Predicted effects of single swaps in a strand-pairing minibinder against a Paenibacillus DUF4183 domain

The target is a DUF4183 domain-containing protein from Paenibacillus, and the binder is a 90-residue minibinder.

Target sequence: MAISLVFPYSQAPGVGQGYYVAQDPLGTRGVVTVASTAGPVHLVITRYNAPTFEFTVPAGTTFSVSIGNVQTIGLLALGAPITGVLYYLIEA
Starting binder sequence: SKYVFIVKRKVNGKVTVEVKIEFDKDTEKVEVKIEYDDGKKYEYKNGDDDPKVRISLEKRFNKDGTPYYIITIRIIFEDGEELNMIITVN

Backbone model:
């Protein structure tokens, strides 16, 4: 069974926000999607026993990554405010 | 126009792999450059037939007739992990 999480976001410059923390001690696997409306958004995915994934999603861009061992998913607004939607489709 | 997207993988705060994705909208070319922290560098482009890196570019049209692009990238890193990425560019 897949679980779909949806997090609309709006953050001031310099603000970081965590949206997801895995409750499974080995983490989760799924597809993380950032649909940026405004402002370049810095996506950070920390992982259990795997390298942290980082990507800056340009304004107006949608980015998706299929990724495993997910521990946390967070978004950071760098020099400009950010708005958009973060999706996490968790695979069973 | 040209777009640059940068993916970083970090261990203990240190960048261990950097992936630079360059998309040239005018020539419709995508290049992927992968650099490991030991100095190894690899370069790929859309259409390359490589077992570890596949890159595709698809041009599509919105309902109003304006174009957008879908960039799909699969990378199998040296540690064996596979990441699949999709970038939609308007």

The binder meets the target mainly through its first and last strands. In strand 1, the backbones of binder K8 and K10 hydrogen-bond with those of target E54 and T52. In strand 7, the backbones of binder N84, I86 and T88 do the same with target S66, S64 and T62. Between these pairings lies a greasy layer: binder F5, V7, L83, M85 and I87 rest against target F53, F55, P58, F63, V65 and I67. Charge adds to it, with binder K10 bridging to target E54 and binder E81 to target R47. Binder R9 and V11 lie on target P51, and the side chain of binder N90 hydrogen-bonds to the backbone of target G60.

The structures, and the direction of every binding change, are computed predictions that no experiment has confirmed. Each variant is compared with the parent, the best design so far, and replaces it only if predicted to bind better.

The first variant carries V15→L, in strand 2 of the binder. V15 has no steady contact with the target. V15→L vs. the parent (predicted binding): advantage to the parent. L15 makes no steady contact either, so the contacts do not explain the loss.

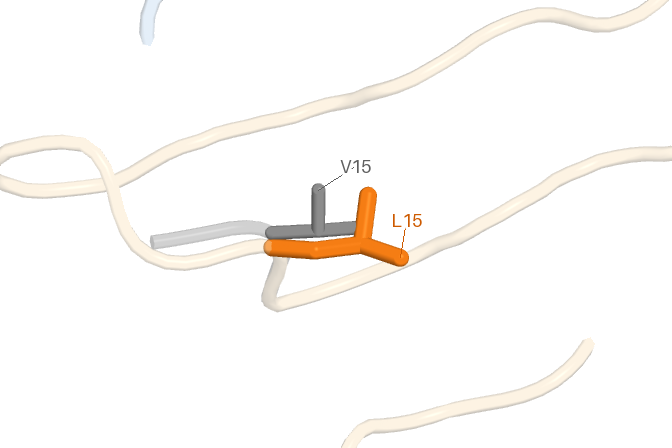
Close-up of V15→L, with the old side chain gray and the new one orange; no target residue (blue in these views) is close enough to be drawn. In every panel, a dashed line is a polar contact in that particular model; a bond that most other predictions lack is treated as absent in the text.

Next comes K10→S in strand 1. In the parent, K10 pairs backbone to backbone with target T52, and its side chain lies along target E54 and forms a salt bridge with it. Per the run, K10→S appears to compromise predicted binding severely, and the parent stays. The modelled binder moves to a different pose, where S10 only grazes target V15 and G16. Serine is short and uncharged, so it probably cannot replace the attraction to E54.

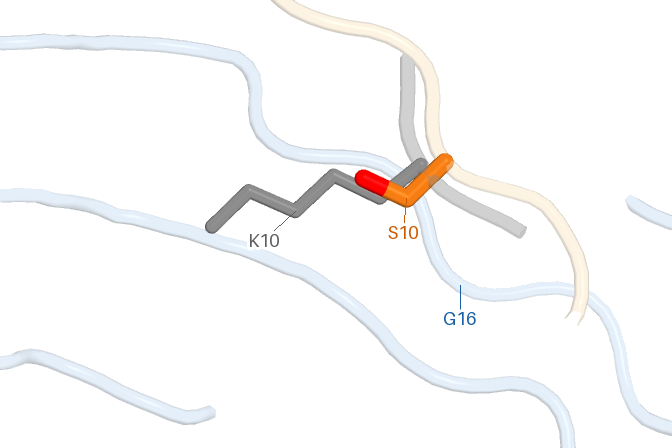
Close-up of K10→S, with the old binder laid onto the new pose and target residue G16 drawn.

The third variant tests N84→H in strand 7, where N84 pairs through its backbone with target S66. The N84→H variant — no gain, no loss in predicted binding, so the parent is kept. H84 keeps the same backbone pairing. Because that contact does not depend on the side chain, a near-tie is plausible.

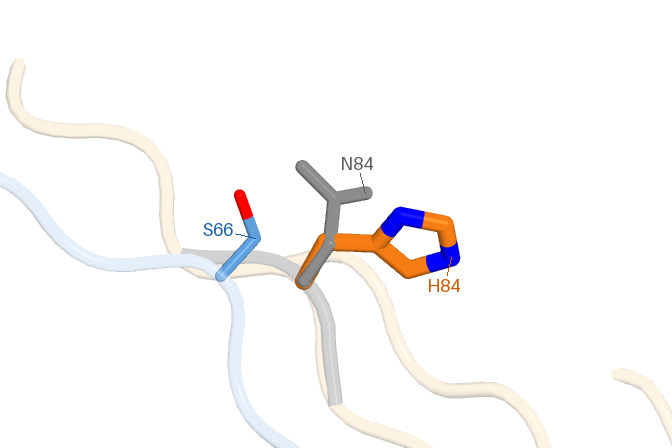
Close-up of N84→H, with target residue S66 drawn.

I87→V trims a side chain near the end of strand 7, where I87 rests on target F63. I87→V vs. the parent (predicted binding): large advantage to the parent. The model no longer settles on a pose it trusts, so no new contacts can be read. Valine is also greasy but smaller, and may cover F63 less fully.

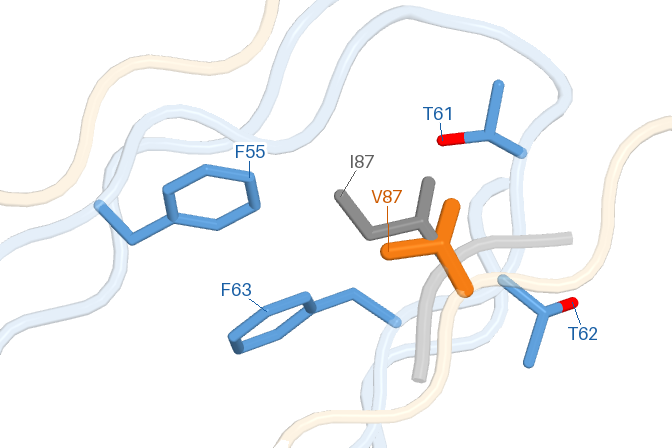
Close-up of I87→V, with target residues F55, T61, T62 and F63 drawn.

K8→E reverses a charge in strand 1, at a residue whose backbone pairs with that of target E54. Per the run, K8→E appears to compromise predicted binding by a wide margin, and the parent is unchanged. The variant has no reliable modelled pose. A likely reason is repulsion, since the swap brings a second negative charge close to E54.

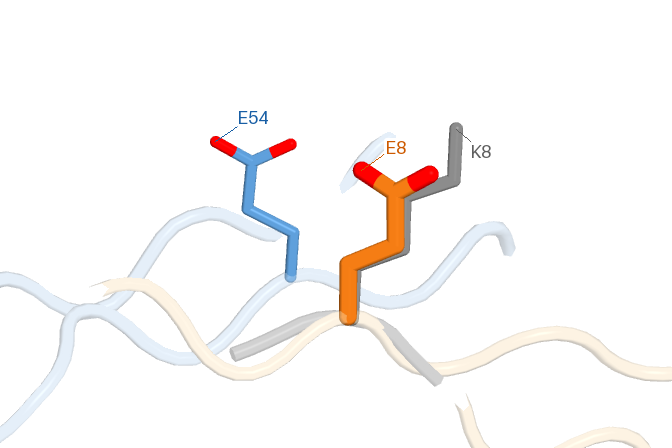
Close-up of K8→E, with the variant laid onto the parent's pose and target residue E54 drawn.

K10→E returns to the lysine that pairs with the backbone of target T52 and bridges to target E54. The K10→E variant — drop; predicted to bind the target far worse. The parent stays. The binder again shifts to another pose, with the backbone of E10 now pairing with target G16. Glutamate would face E54 with a like charge, and serine at this position offers no charge at all; both lose the attraction that lysine provides.

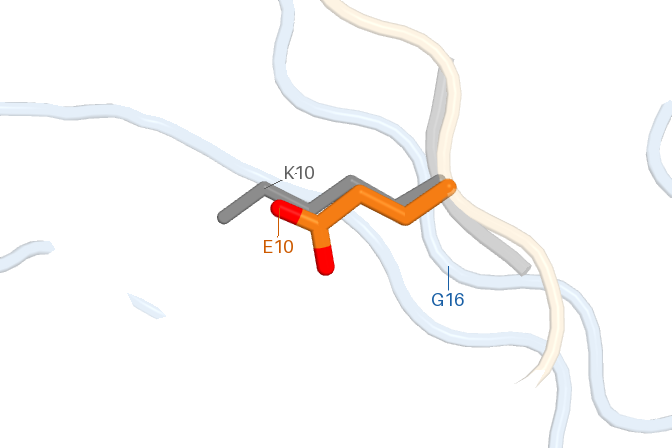
Close-up of K10→E, with the old binder laid onto the new pose and target residue G16 drawn.

R9→W replaces a strand 1 arginine that lies on target P51 but sits close to target R47, which carries the same charge. R9→W vs. the parent (predicted binding): a tie. The parent is retained. W9 covers more of the target, touching R47, P51, F53 and I67, yet binder L83 loses its contacts with F53 and I67, and binder M85 loses F53. The broad aromatic ring may simply take over surface that its neighbors were already using.

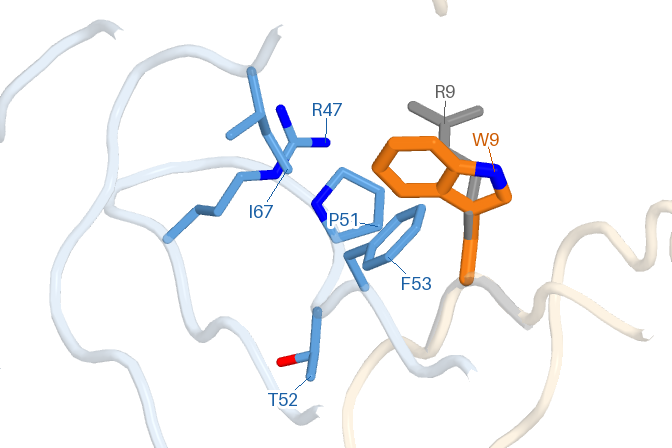
Close-up of R9→W, with target residues R47, P51, T52, F53 and I67 drawn.

L83→H changes a strand 7 leucine that rests on target F53 and I67. Per the run, L83→H appears to compromise predicted binding heavily, leaving the parent in place. No trustworthy pose emerges. Histidine is more polar than leucine, which probably suits this greasy surface poorly.

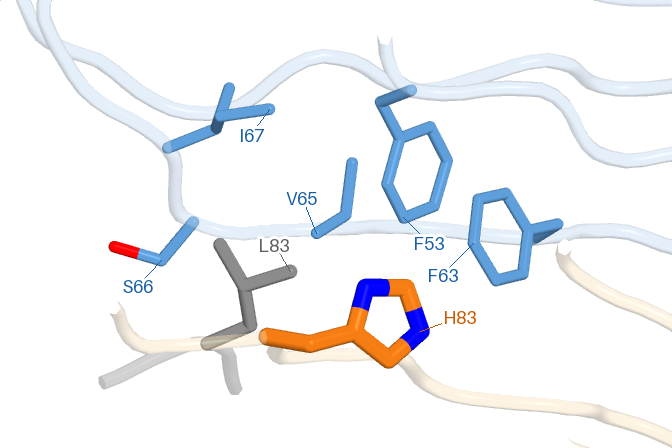
Close-up of L83→H, with the variant laid onto the parent's pose and target residues F53, F63, V65, S66 and I67 drawn.

E81→Q removes the charge from the strand 7 glutamate that forms a salt bridge with target R47. The E81→Q variant — drop; predicted to bind the target far worse, so the parent stays. The modelled binder relocates, and Q81 ends up only brushing target S10, Q11 and A12. Glutamine is similar in size but neutral, which points to the lost charge as the likely cause.

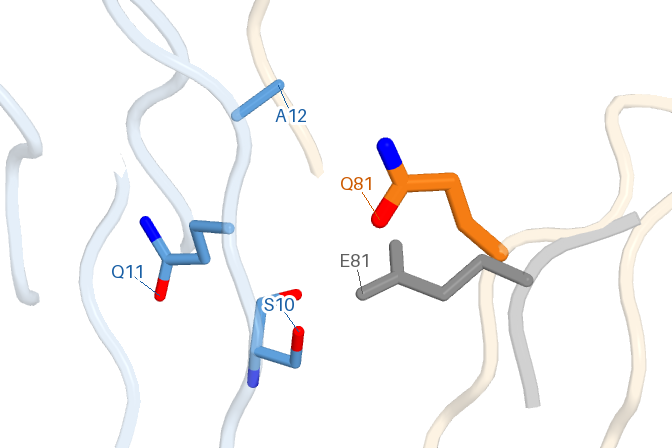
Close-up of E81→Q, with the old binder laid onto the new pose and target residues S10, Q11 and A12 drawn.

F5→M exchanges an aromatic side chain in strand 1 for a flexible, greasy one. F5 lies against target F55 and P58. F5→M vs. the parent (predicted binding): advantage to the variant. It becomes the new parent, so the swaps that follow are made on a binder carrying M5. M5 touches the same two target residues, so the contact list does not explain the gain; methionine's flexibility may help it fit.

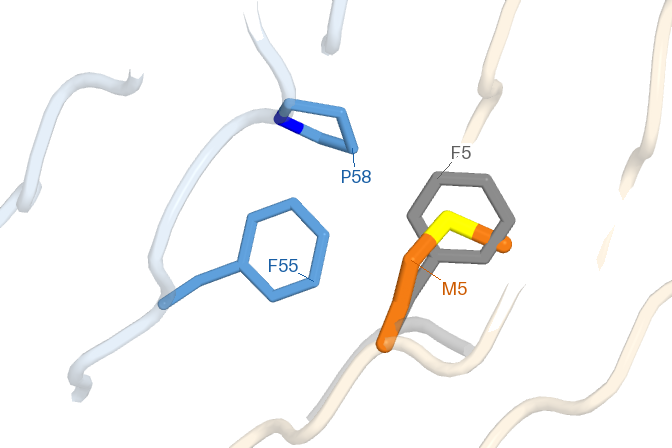
Close-up of F5→M, with target residues F55 and P58 drawn.

M85→R puts a charge in the middle of strand 7, where M85 sits among target F53, F63 and V65. Per the run, M85→R appears to compromise predicted binding strongly, and the M5 parent remains. The model gives no dependable pose. Arginine's positive charge probably has no partner among these greasy side chains.

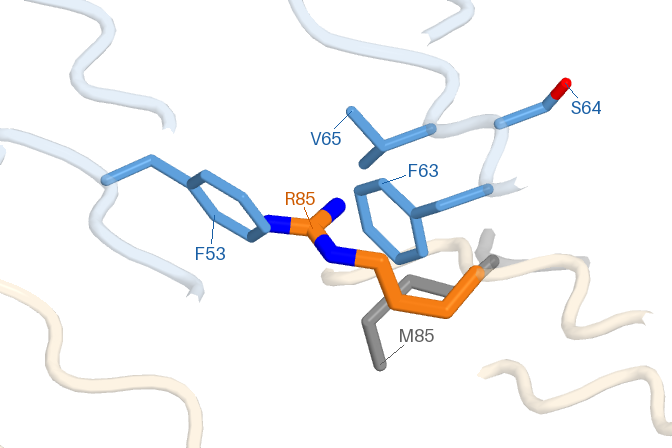
Close-up of M85→R, with the variant laid onto the parent's pose and target residues F53, F63, S64 and V65 drawn.

E81→G strips the side chain from the residue that bridges to target R47. The E81→G variant — drop; predicted to bind the target far worse. The parent is kept. No pose is predicted with confidence. Glycine has nothing with which to answer R47's charge, which is the probable reason.

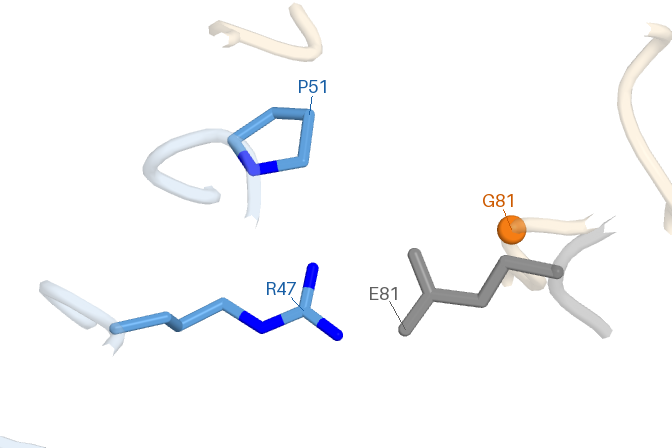
Close-up of E81→G, with the variant laid onto the parent's pose and target residues R47 and P51 drawn.

E81→A leaves a small, neutral side chain in place of the same salt bridge to target R47. E81→A vs. the parent (predicted binding): large advantage to the parent. Here too the predicted pose is unreliable. Like glutamine and glycine, alanine lacks the negative charge, so the same inference holds.

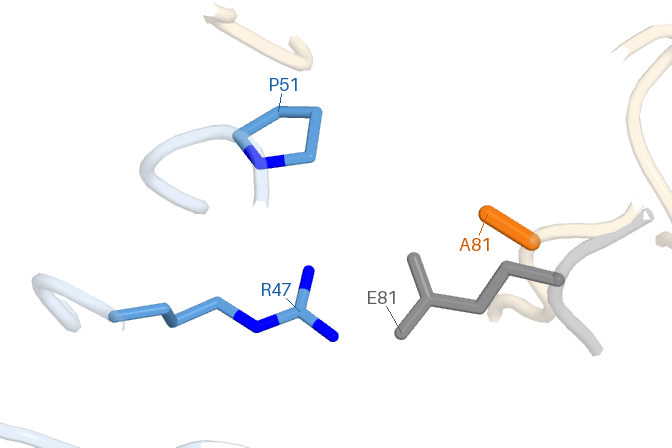
Close-up of E81→A, with the variant laid onto the parent's pose and target residues R47 and P51 drawn.

E82→F works one position along strand 7, at a glutamate that makes only marginal contact with target S66. Per the run, E82→F appears to compromise predicted binding by a large margin, and the parent does not change. F82 has the same marginal contact with S66, while neighboring L83 loses its contact with target I67. That one loss seems too small to explain the size of the drop.

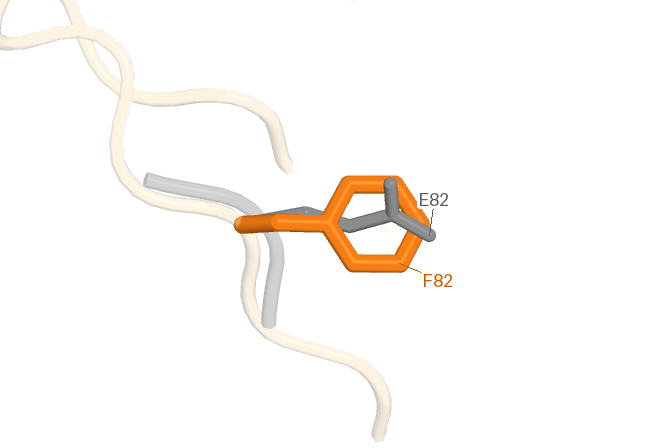
Close-up of E82→F; no target residue is close enough to be drawn.

E81→R reverses the charge opposite target R47, where E81 forms its salt bridge. The E81→R variant — drop; predicted to bind the target far worse, and the parent stands. The model again offers no credible pose. Arginine facing arginine should repel, and the attraction that glutamate supplies is lost as well.

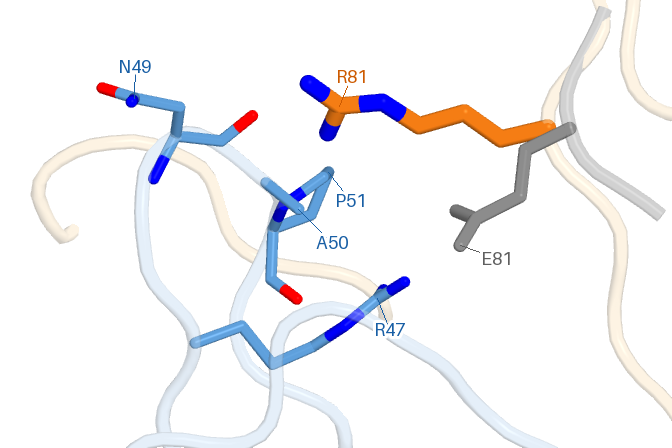
Close-up of E81→R, with the variant laid onto the parent's pose and target residues R47, N49, A50 and P51 drawn.

N84→D introduces a negative charge in strand 7, at the residue whose backbone pairs with target S66. N84→D vs. the parent (predicted binding): advantage to the variant, which becomes the new parent. D84 keeps the S66 pairing, and the changes appear elsewhere. Binder Y3 now touches target T61, M5 reaches F63, and the backbone of I6 pairs with that of T56. R9 is no longer listed close to R47, while L83 loses I67 and M85 loses F53. The gain may reflect this resettling of strand 1, though the contacts do not show why aspartate would prompt it.

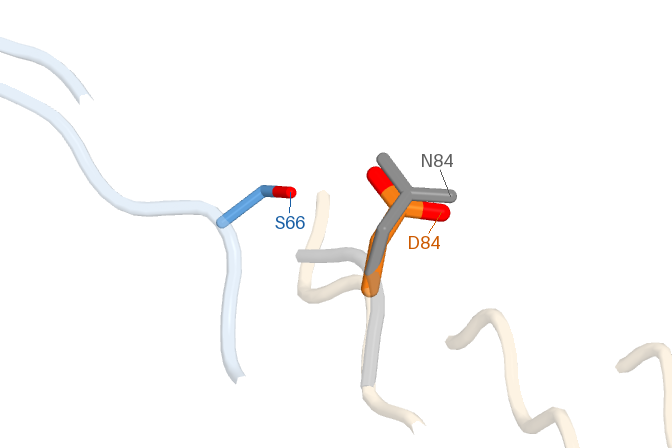
Close-up of N84→D, with target residue S66 drawn.

The best design overall therefore carries F5→M + N84→D, and it is predicted to bind far better than the starting binder.

Final binder sequence: SKYVMIVKRKVNGKVTVEVKIEFDKDTEKVEVKIEYDDGKKYEYKNGDDDPKVRISLEKRFNKDGTPYYIITIRIIFEDGEELDMIITVN

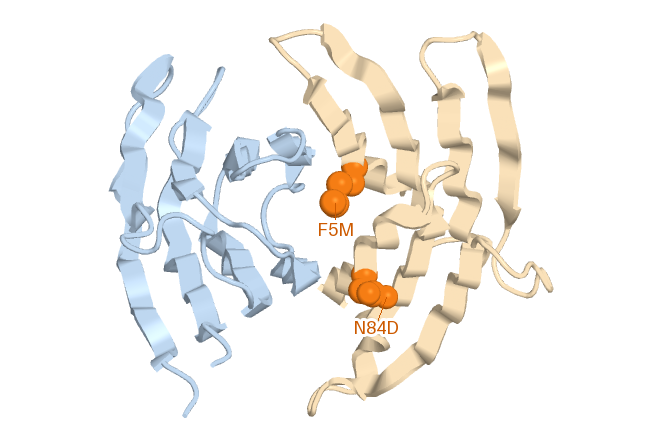
The whole final complex, with the target pale blue, the binder pale orange, and the side chains that differ from the start shown as orange spheres.

Taken together, the predictions favor a binder that lines up its two outer strands with the target's strands and fills the space between them with greasy side chains. In the final model, the backbones of binder I6, K8 and K10 pair with target T56, E54 and T52, and those of D84, I86 and T88 pair with S66, S64 and T62.

Position 81 needs a negative charge to meet target R47: neutral, absent and positive side chains are all predicted to fail there. Position 10 favors a positive charge beside target E54, and a negative one at position 8 is best avoided. Positions 83, 85 and 87 call for greasy side chains against target F53, F63 and V65; a polar or charged replacement is disfavored at 83 and 85, and at 87 even the slightly smaller valine is. At position 5, methionine is preferred to phenylalanine against target F55 and P58. Position 84 tolerates histidine and favors aspartate, for reasons that remain unclear. Position 9 accepts either arginine or tryptophan. Substitutions away from the main contacts still carry risk, as leucine at 15 and, more severely, phenylalanine at 82 suggest.